The target was UPF0102 protein COU51_00230.

Target sequence: MLSVFVYLYERNMTEARKSLGKFGENLAVSFLKKKGYKILERNFVISGFGEIDIICKKKDRVIFIEVRTKSNLLYGTPEESITPKKQQKLINLAHLYLDIKKWHFNKFAIDGIFIEKKGEEYEIRHLENMLECD

Starting minibinder: QDIVFPFMQLINDNDRAVMFYEEDGVKKAMILDVTMEGNVMRLRTIAILDVDDDEDDYEKALELFLAQ

Folding the sequences together gives this model.
């Protein structure tokens, strides 16, 4: 137990310093696991098309997660903080991922996870069905 | 607003979290309480420990993480 703990710490310290985005992704993964989601992918890159922050699943539904920190948020709704171009890109990436995996899921969702430091706390908010996908 | 960037985090079944990070060259472990309210999770800092790659320092962090 302790040896695994030390090993994970040393490995992460040796590889690289974490960015704000990586910190946010780690919190989002912990949140999703605590809510009973199964993590499928992190930082999934489709060369020439883009990257999906987190792909997870609950029951038979695949959920594509966009993670945003406070520095990336605009006031208003979470949907308003993501440009129409980014919205379409996320939808296209979701379809492409499902095609690559040859999964016959008829439903998927694109959710947002928003992370903010509020004084002495970190707050993680999950917006389910952030983008309507048909 | 800059966030100090943890490089690893764990949350256990007792709603306790630990985050390891480095600040101004000092390696640290932050211990936090976790609460969930619907689609909102909050992590509130309860302790910050200096750690320097010594097993004794990590043992202190692990004990606080597993406490309760």
């Amino acid at each position: 137990m302790l040896s695994v703990f030390v090993y994970l710490y040393e490995r992460n310290m040796t590889e690289a310093r974490k960015s704000l985005g990586k910190f946010g992704e780690n919190l989002a993964v912990s949140f999703l696991k605590k809510k009973g989601y199964k993590i499928l992918e992190r930082n999934f890159v489709i060369s020439g098309f883009g990257e999906i922050d987190i792909i997870c699943k609950k029951k038979d539904r695949v959920i594509f997660i966009e993670v945003r920190t406070k520095s990336n948020l605009l006031y208003g709704t979470p949907e308003e903080s993501i440009t129409p171009k980014k919205q379409q890109k996320l939808i296209n990436l979701a379809h492409l991922y499902l095609d690559i995996k040859k999964w016959h899921f008829n439903k998927f969702a694109i959710d947002g996870i928003f992370i903010e430091k509020k004084g002495e706390e970190y707050e993680i908010r999950h917006l389910e069905n952030m983008l309507e996908c048909d | 607003q800059d966030i100090v960037f943890p490089f690893m985090q764990l949350i256990n079944d007792n709603d306790r979290a630990v985050m390891f990070y480095e600040e101004d060259g000092v390696k640290k472990a932050m211990i936090l309480d976790v609460t969930m309210e619907g689609n909102v999770m909050r992590l509130r800092t309860i302790a910050i420990l200096d750690v320097d790659d010594d097993e004794d320092d990590y043992e202190k962090a692990l004990e606080l993480f597993l406490a309760q």

None of these binders was made or assayed, so every structure and binding effect is a computed prediction.

Mutant 1 introduced M19F, F20Y and N39D into the starting binder, the first incumbent, and the predicted verdict for binding was severe impairment. M19 had rested on target F23, F20 on target F5 and Y9, and loop residue N39 had hydrogen-bonded to target K35, H126 and E128. No reliable complex emerged. Aspartate could repel E128, though the two strand 2 mutations may also have contributed.

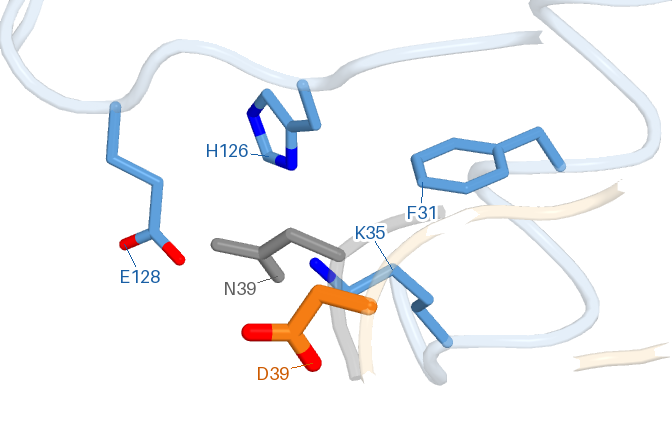
N39D beside target K35, H126 and E128, with the old side chain gray, the new one orange and target residues blue. Only one of the repeated predictions is pictured each time, with dashes for its possible hydrogen bonds; a bond that most other predictions lack is treated as absent in the text.

For mutant 2, carrying F7M, I11S and F20M, predicted association was disfavored relative to the incumbent. In strand 1, F7 had contacted target Y9, N12, M13 and K18, whereas M7 met target F5 and Y7 as the binder shifted. S11 lost target S30, and M20 kept no lasting contact. Removing two aromatic rings probably loosened the packing around target Y9.

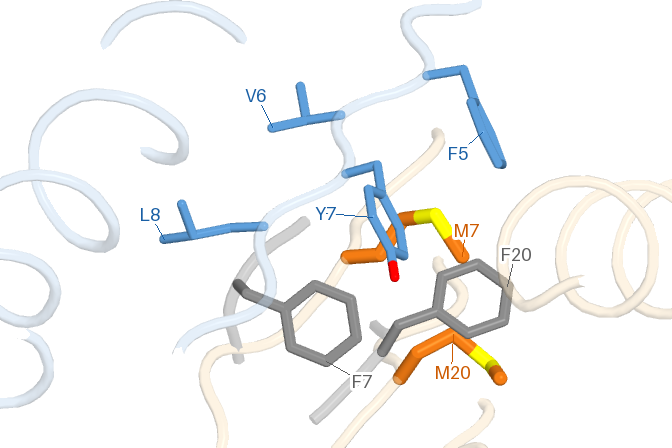
F7M and F20M near target F5 and Y7, with the old binder overlaid on the new pose.

The modelled grip of mutant 3, with F7H, L43W and T45N, loosened sharply. In strand 4, L43 had paired its backbone with target Y122 and leaned on target L27, while T45 only grazed target E120. The mutant could not be placed with confidence. Tryptophan may have crowded the strand pairing, and histidine made position 7 more polar.

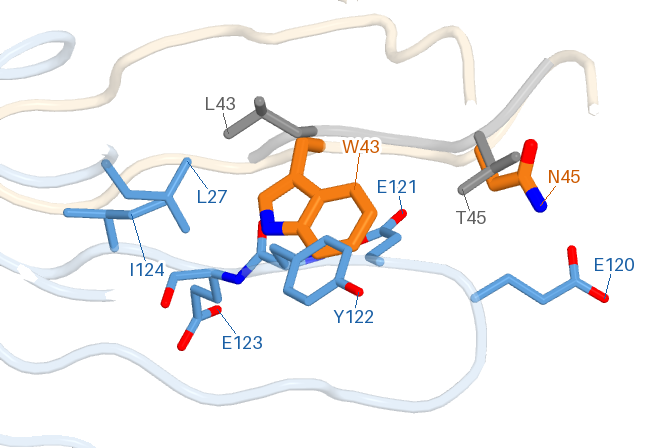
L43W and T45N overlaid on the earlier pose, near target L27, E120 and Y122.

With K27D, L43Y and D53E in mutant 4, the computed verdict was a large impairment. K27 in strand 3 had lain against target Y9 and M13, while loop residue D53 had no stable partner. No binding mode was resolved, leaving both the charge reversal and the bulky ring at position 43 as plausible causes.

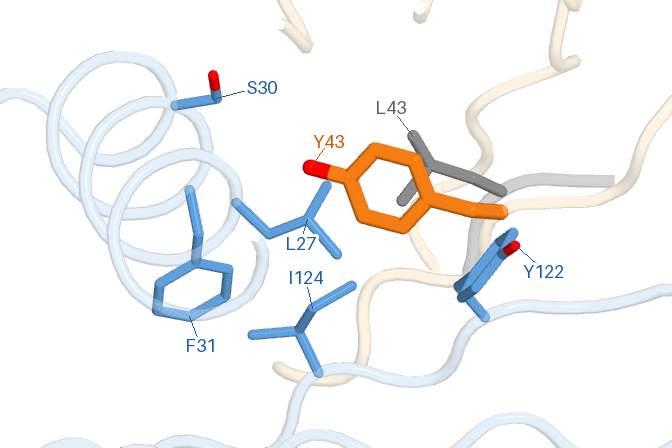
L43Y overlaid on the earlier pose, among target L27, F31, Y122 and I124.

For mutant 5, carrying V18P, K27E and E59K, predicted association was strongly disfavored. V18 had touched target F5, and E59 in the binder's helix had touched target L2. The new contacts were uncertain, but proline lacks a backbone hydrogen-bond donor and could have disrupted strand 2, quite apart from the two charge reversals.

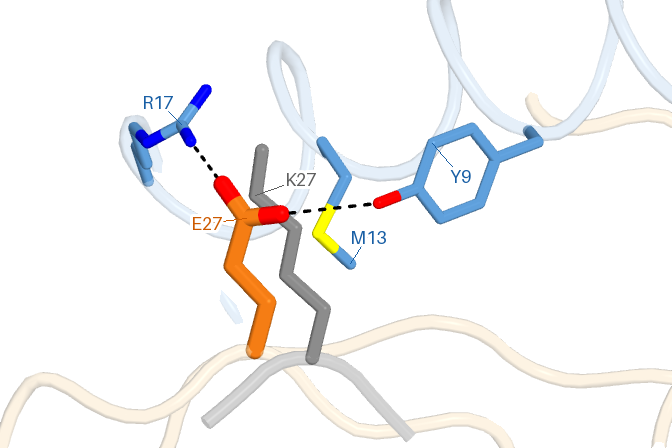
K27E beside target Y9, M13 and R17.

The predicted grip of mutant 6, with V4L, V34I and L62V, loosened greatly. V4 had brushed target Y122, V34 had met target K34, and helix residue L62 had covered target L2 and F5. No dependable complex was found, and the old contacts do not explain so large a loss from such conservative mutations.

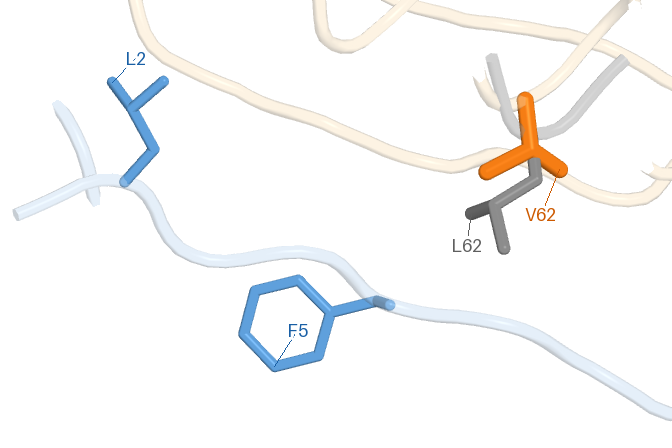
L62V beside target L2 and F5.

When V18Q, F20I and L62F were introduced in mutant 7, the modelled verdict was severe impairment. All three original side chains had gathered around target F5. The mutant had no clear placement, perhaps because adding a polar amide and redistributing bulk spoiled this hydrophobic cluster.

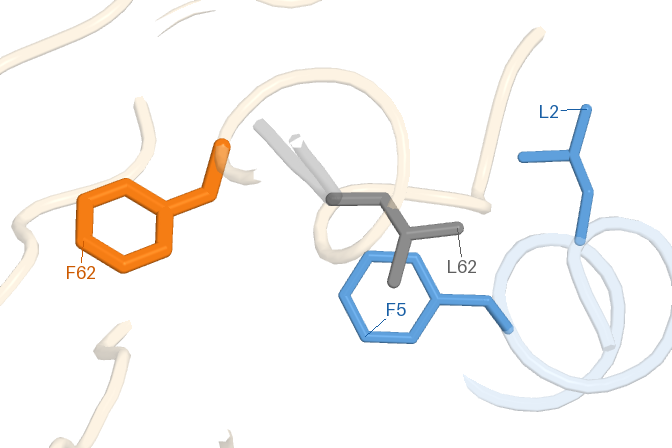
L62F overlaid on the earlier pose, beside target L2 and F5.

For mutant 8, carrying K27E, L43I and D53Q, computed association fell far below the incumbent's. No trustworthy arrangement replaced the old contacts of K27 and L43. Isoleucine branches closer to the backbone than leucine and might fit target L27 poorly, but an acid at binder position 27 was again an alternative explanation.

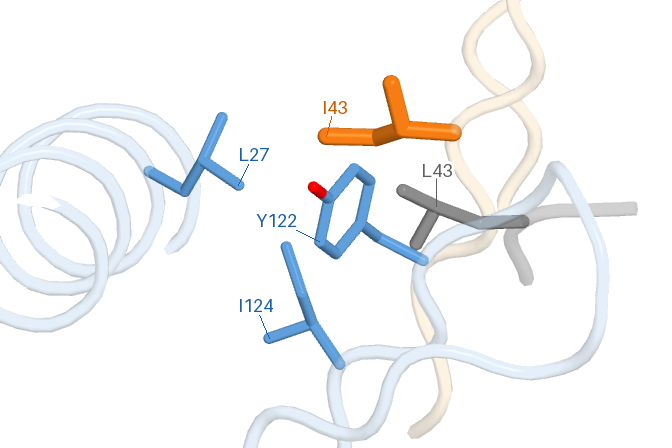
L43I among target L27, Y122 and I124.

The modelled grip of mutant 9, with Q1N, L10Y and L43V, loosened drastically. Q1 had no persistent contact and L10 only skimmed target F5, making L43 the likeliest source of the loss. Valine may be too short to reach target L27, although the complex was too uncertain to show this.

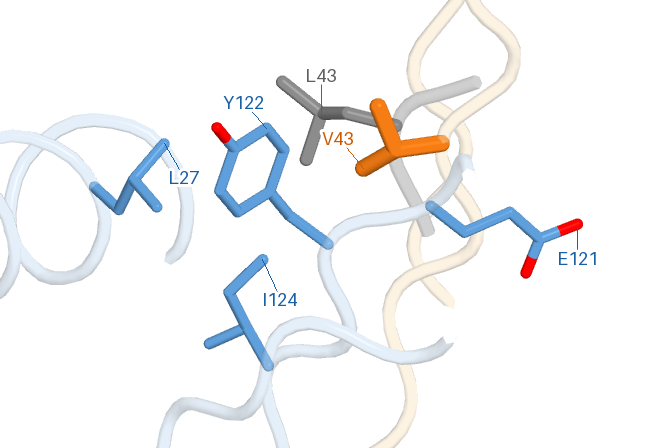
L43V overlaid on the earlier pose, near target L27, Y122 and I124.

With Q1E, P6K and L43M in mutant 10, the predicted verdict was a large impairment. P6 in strand 1 had sat against target F23, a nonpolar surface that probably suits a charged lysine poorly. Flexible methionine may also have failed to reproduce leucine's shape, but there was no reliable structure to check.

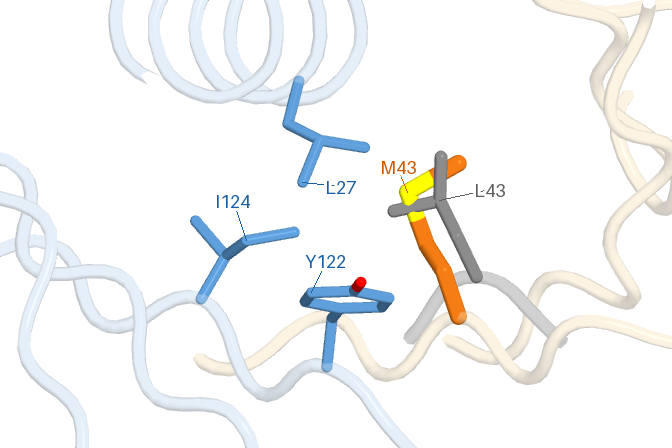
L43M among target L27, Y122 and I124.

For mutant 11, carrying I3T, V4P and F5L, modelled association was heavily disfavored. I3 and V4 had made only glancing contacts, while binder F5 had lain along target K18, S19 and L20. The binder found no convincing position, possibly because it lost that ring or because proline distorted strand 1.

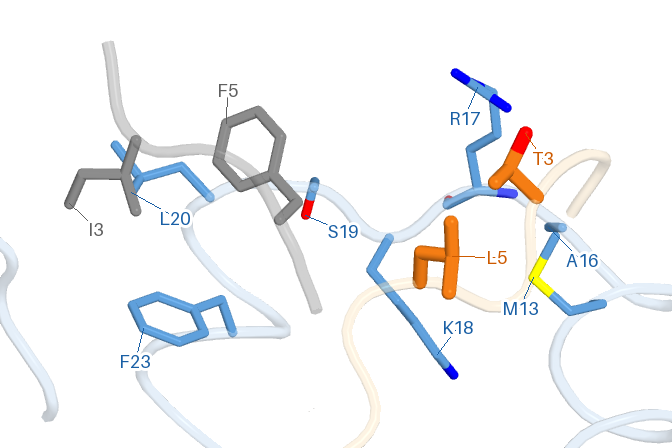
F5L and I3T overlaid on the earlier pose, near target K18, S19 and L20.

The computed grip of mutant 12, with M8Y, R44N and D53A, loosened. M8 had nestled against target L8 and Y9, but Y8 held neither. R44 had formed a salt bridge with target E121, which the shorter, neutral N44 merely brushed. Position 53 remained unengaged, and binder L62 lost target L2. Lost packing, lost charge pairing or both could account for the decline.

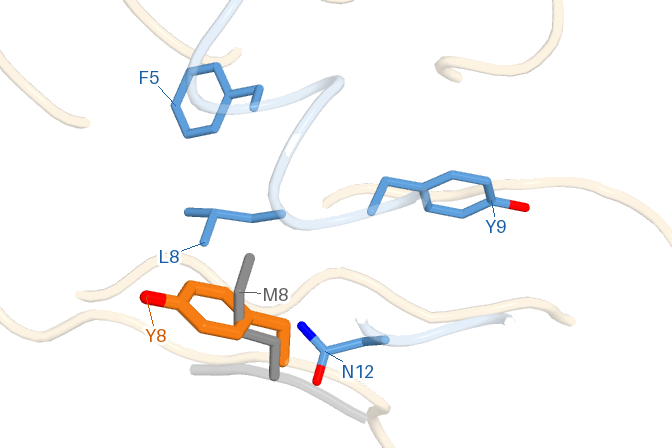
M8Y beside target L8 and Y9.

When P6Y, Q9V and M30Q were introduced in mutant 13, the predicted verdict was improvement, and it became the incumbent. Y6 kept proline's contact with target F23, added target L20, and hydrogen-bonded to target Y122 and, through its backbone, to target S19. Tyrosine plausibly suits this site by offering both a ring and polar groups.

V9 gave up glutamine's hydrogen bond to the backbone of target N26 but lay against target F23, N26 and L27. In strand 3, Q30 bonded to the backbone of target E120, where methionine had only grazed target Y122. Elsewhere, binder L43 gained target I124, while binder F5 and K27 lost target L20 and Y9, respectively. No single mutation could be credited.

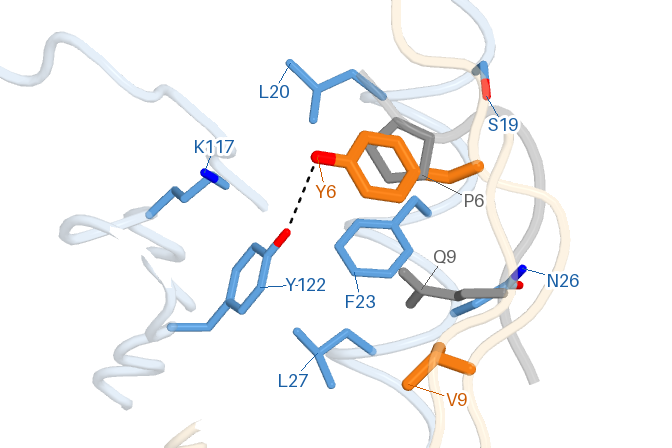
Q9V and P6Y among target S19, L20, F23, N26, L27 and Y122.

For mutant 14, carrying Q30V, M41F and L43T, predicted association was strongly disfavored relative to the new incumbent. M41 had contacted target F31 and I124 and, like L43, paired its backbone with the target strand. No credible complex remained. Valine cannot make a side-chain hydrogen bond as glutamine can, while a rigid ring at 41 and a small polar residue at 43 may have upset the packing.

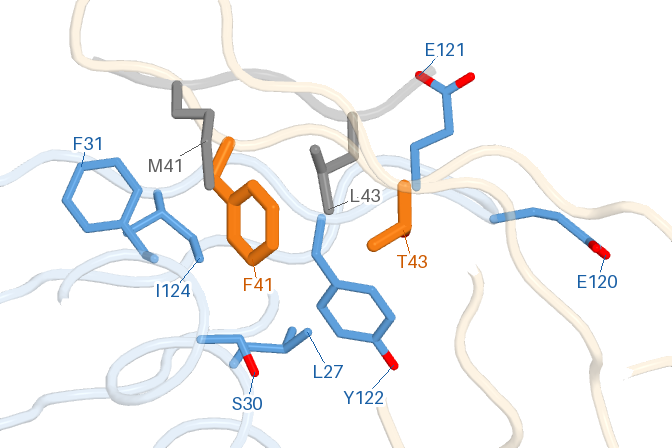
M41F and L43T near target L27, F31, Y122 and I124.

The modelled grip of mutant 15, with F5I, V40D and R44S, tightened, and all three mutations were carried forward. V40 had touched target E123 and R125, whereas D40 kept R125 and hydrogen-bonded to the backbone of target H126. Its negative charge may suit the nearby arginine. S44 replaced packing against target E121 with a hydrogen bond, so arginine was evidently dispensable there.

Binder F5 had by then moved against target E15 and A16, and I5 only brushed target S19. Binder I11 and V34 gained target K34, and the V9 backbone bonded to target S30, although binder Y6, M36 and N39 each gave up some contact. The benefit could not be assigned to one mutation.

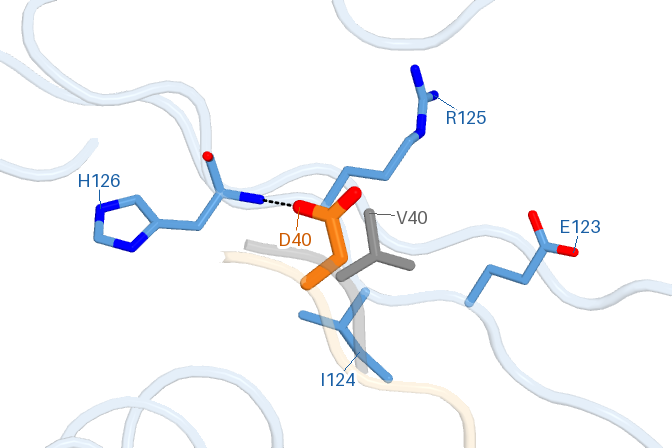
V40D beside target E123, R125 and H126.

With I5F, E37D and M41E in mutant 16, the computed verdict was severe impairment. I5F restored an earlier residue, and E37 had no regular partner. Although the new geometry was unresolved, M41E was the main suspect, since it put a charge where methionine had met the hydrophobic target residues F31 and I124.

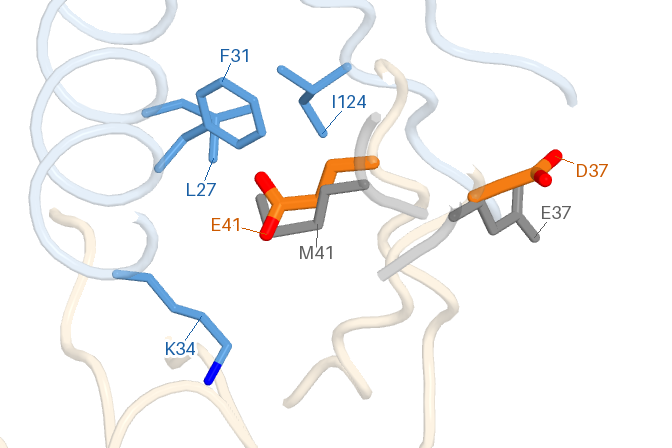
M41E and E37D overlaid on the earlier pose, near target F31, K34 and I124.

For mutant 17, carrying Q1A, V4L and L43F, predicted association was far less favorable than the incumbent's. Q1 and V4 had only skimmed target Y9 and S19, respectively, whereas L43 was seated against target Y122 and I124. The mutant could not be reliably positioned. Phenylalanine may have been the wrong shape despite being hydrophobic, though V4L had also appeared in mutant 6.

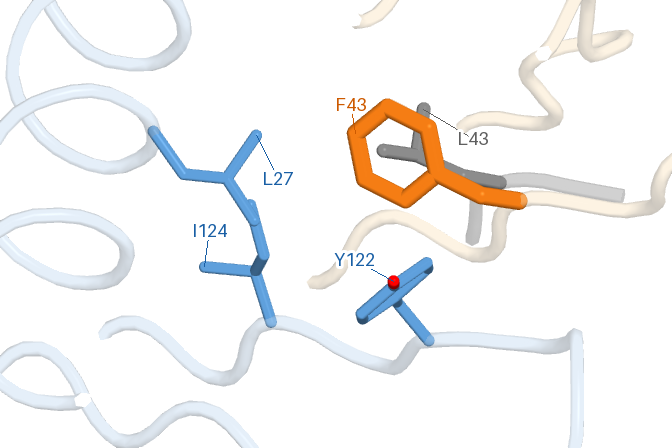
L43F among target L27, Y122 and I124.

The computed grip of mutant 18, with Q1P, Y6L and D13N, loosened sharply. L6 still touched target F23 and added target N26, but its backbone hydrogen bond moved from target S19 to N26. P1 and N13 lost faint contacts with target Y9 and K34. Binder V9 left target F23 and M36 left target K35, while N39 gained bonds to target K35 and E128. Losing the tyrosine may have unsettled strand 1 along the target helix.

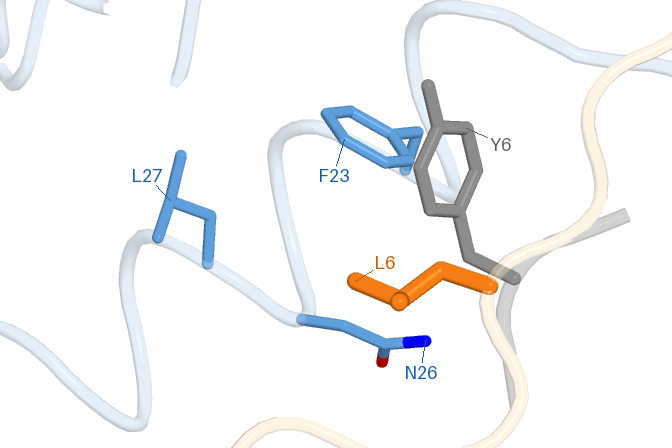
Y6L near target F23, N26 and L27, with the old binder overlaid on the new pose.

When V4I, M19I and D54N were introduced in mutant 19, the predicted verdict was a large improvement, making it the incumbent. I19 contacted target F23 and Y122 just as methionine had, I4 lightly touched target A16 and K117 as well as S19, and position 54 remained without a steady partner.

The gains appeared beside position 4, where binder I3 settled against target Y9 and M13 and binder I5 against target A16. Binder V9, I11 and R42 lost contacts with target S30, K34 and E121, respectively. The isoleucines may have seated the binder's N-terminal segment better, but the contacts only partly explain the size of the gain.

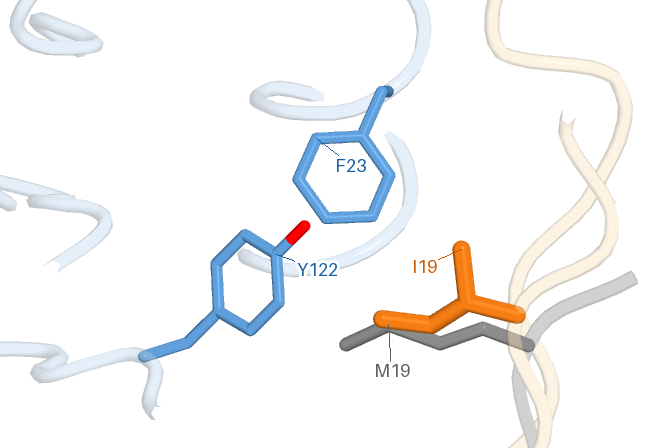
M19I beside target F23 and Y122.

Mutant 19 was the best design overall, with a confidently modelled interface and predicted binding far better than the start. It had accumulated V4I, F5I, P6Y, Q9V, M19I, M30Q, V40D, R44S and D54N.

Final sequence: QDIIIYFMVLINDNDRAVIFYEEDGVKKAQILDVTMEGNDMRLSTIAILDVDDNEDDYEKALELFLAQ

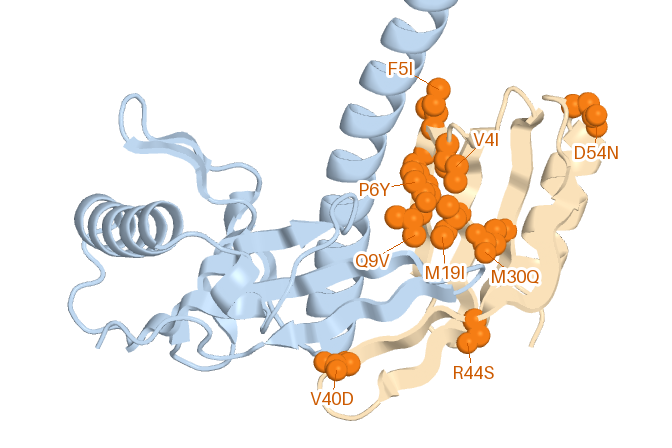
The final complex, with the target pale blue, the binder pale orange and side chains that differ from the start as orange spheres.

The predictions favored a binder whose strand 4 paired with the target backbone at Y122 and I124, with M41 and L43 covering the hydrophobic surface of target L27, F31, Y122 and I124. Around target F23 they favored tyrosine at binder position 6 and branched aliphatic residues at 9 and 19, with isoleucines at 3 to 5 extending toward target Y9, M13 and A16. Polar residues suited the rim, pairing binder D15 with target K34, Q30 with target E120, N39 with target K35 and E128, D40 with target R125 and H126, and R42 and S44 with the acidic patch of target E121 and E123.

The predictions argued against replacing L43, since larger, smaller and similarly sized substitutes all appeared in much poorer mutants. They also disfavored mutants with a ring or an acid at binder position 41, an acid at 27 or 39, lysine or leucine at 6, or a new proline in a strand. Every mutation came with others, so these preferences for individual positions remain inferences.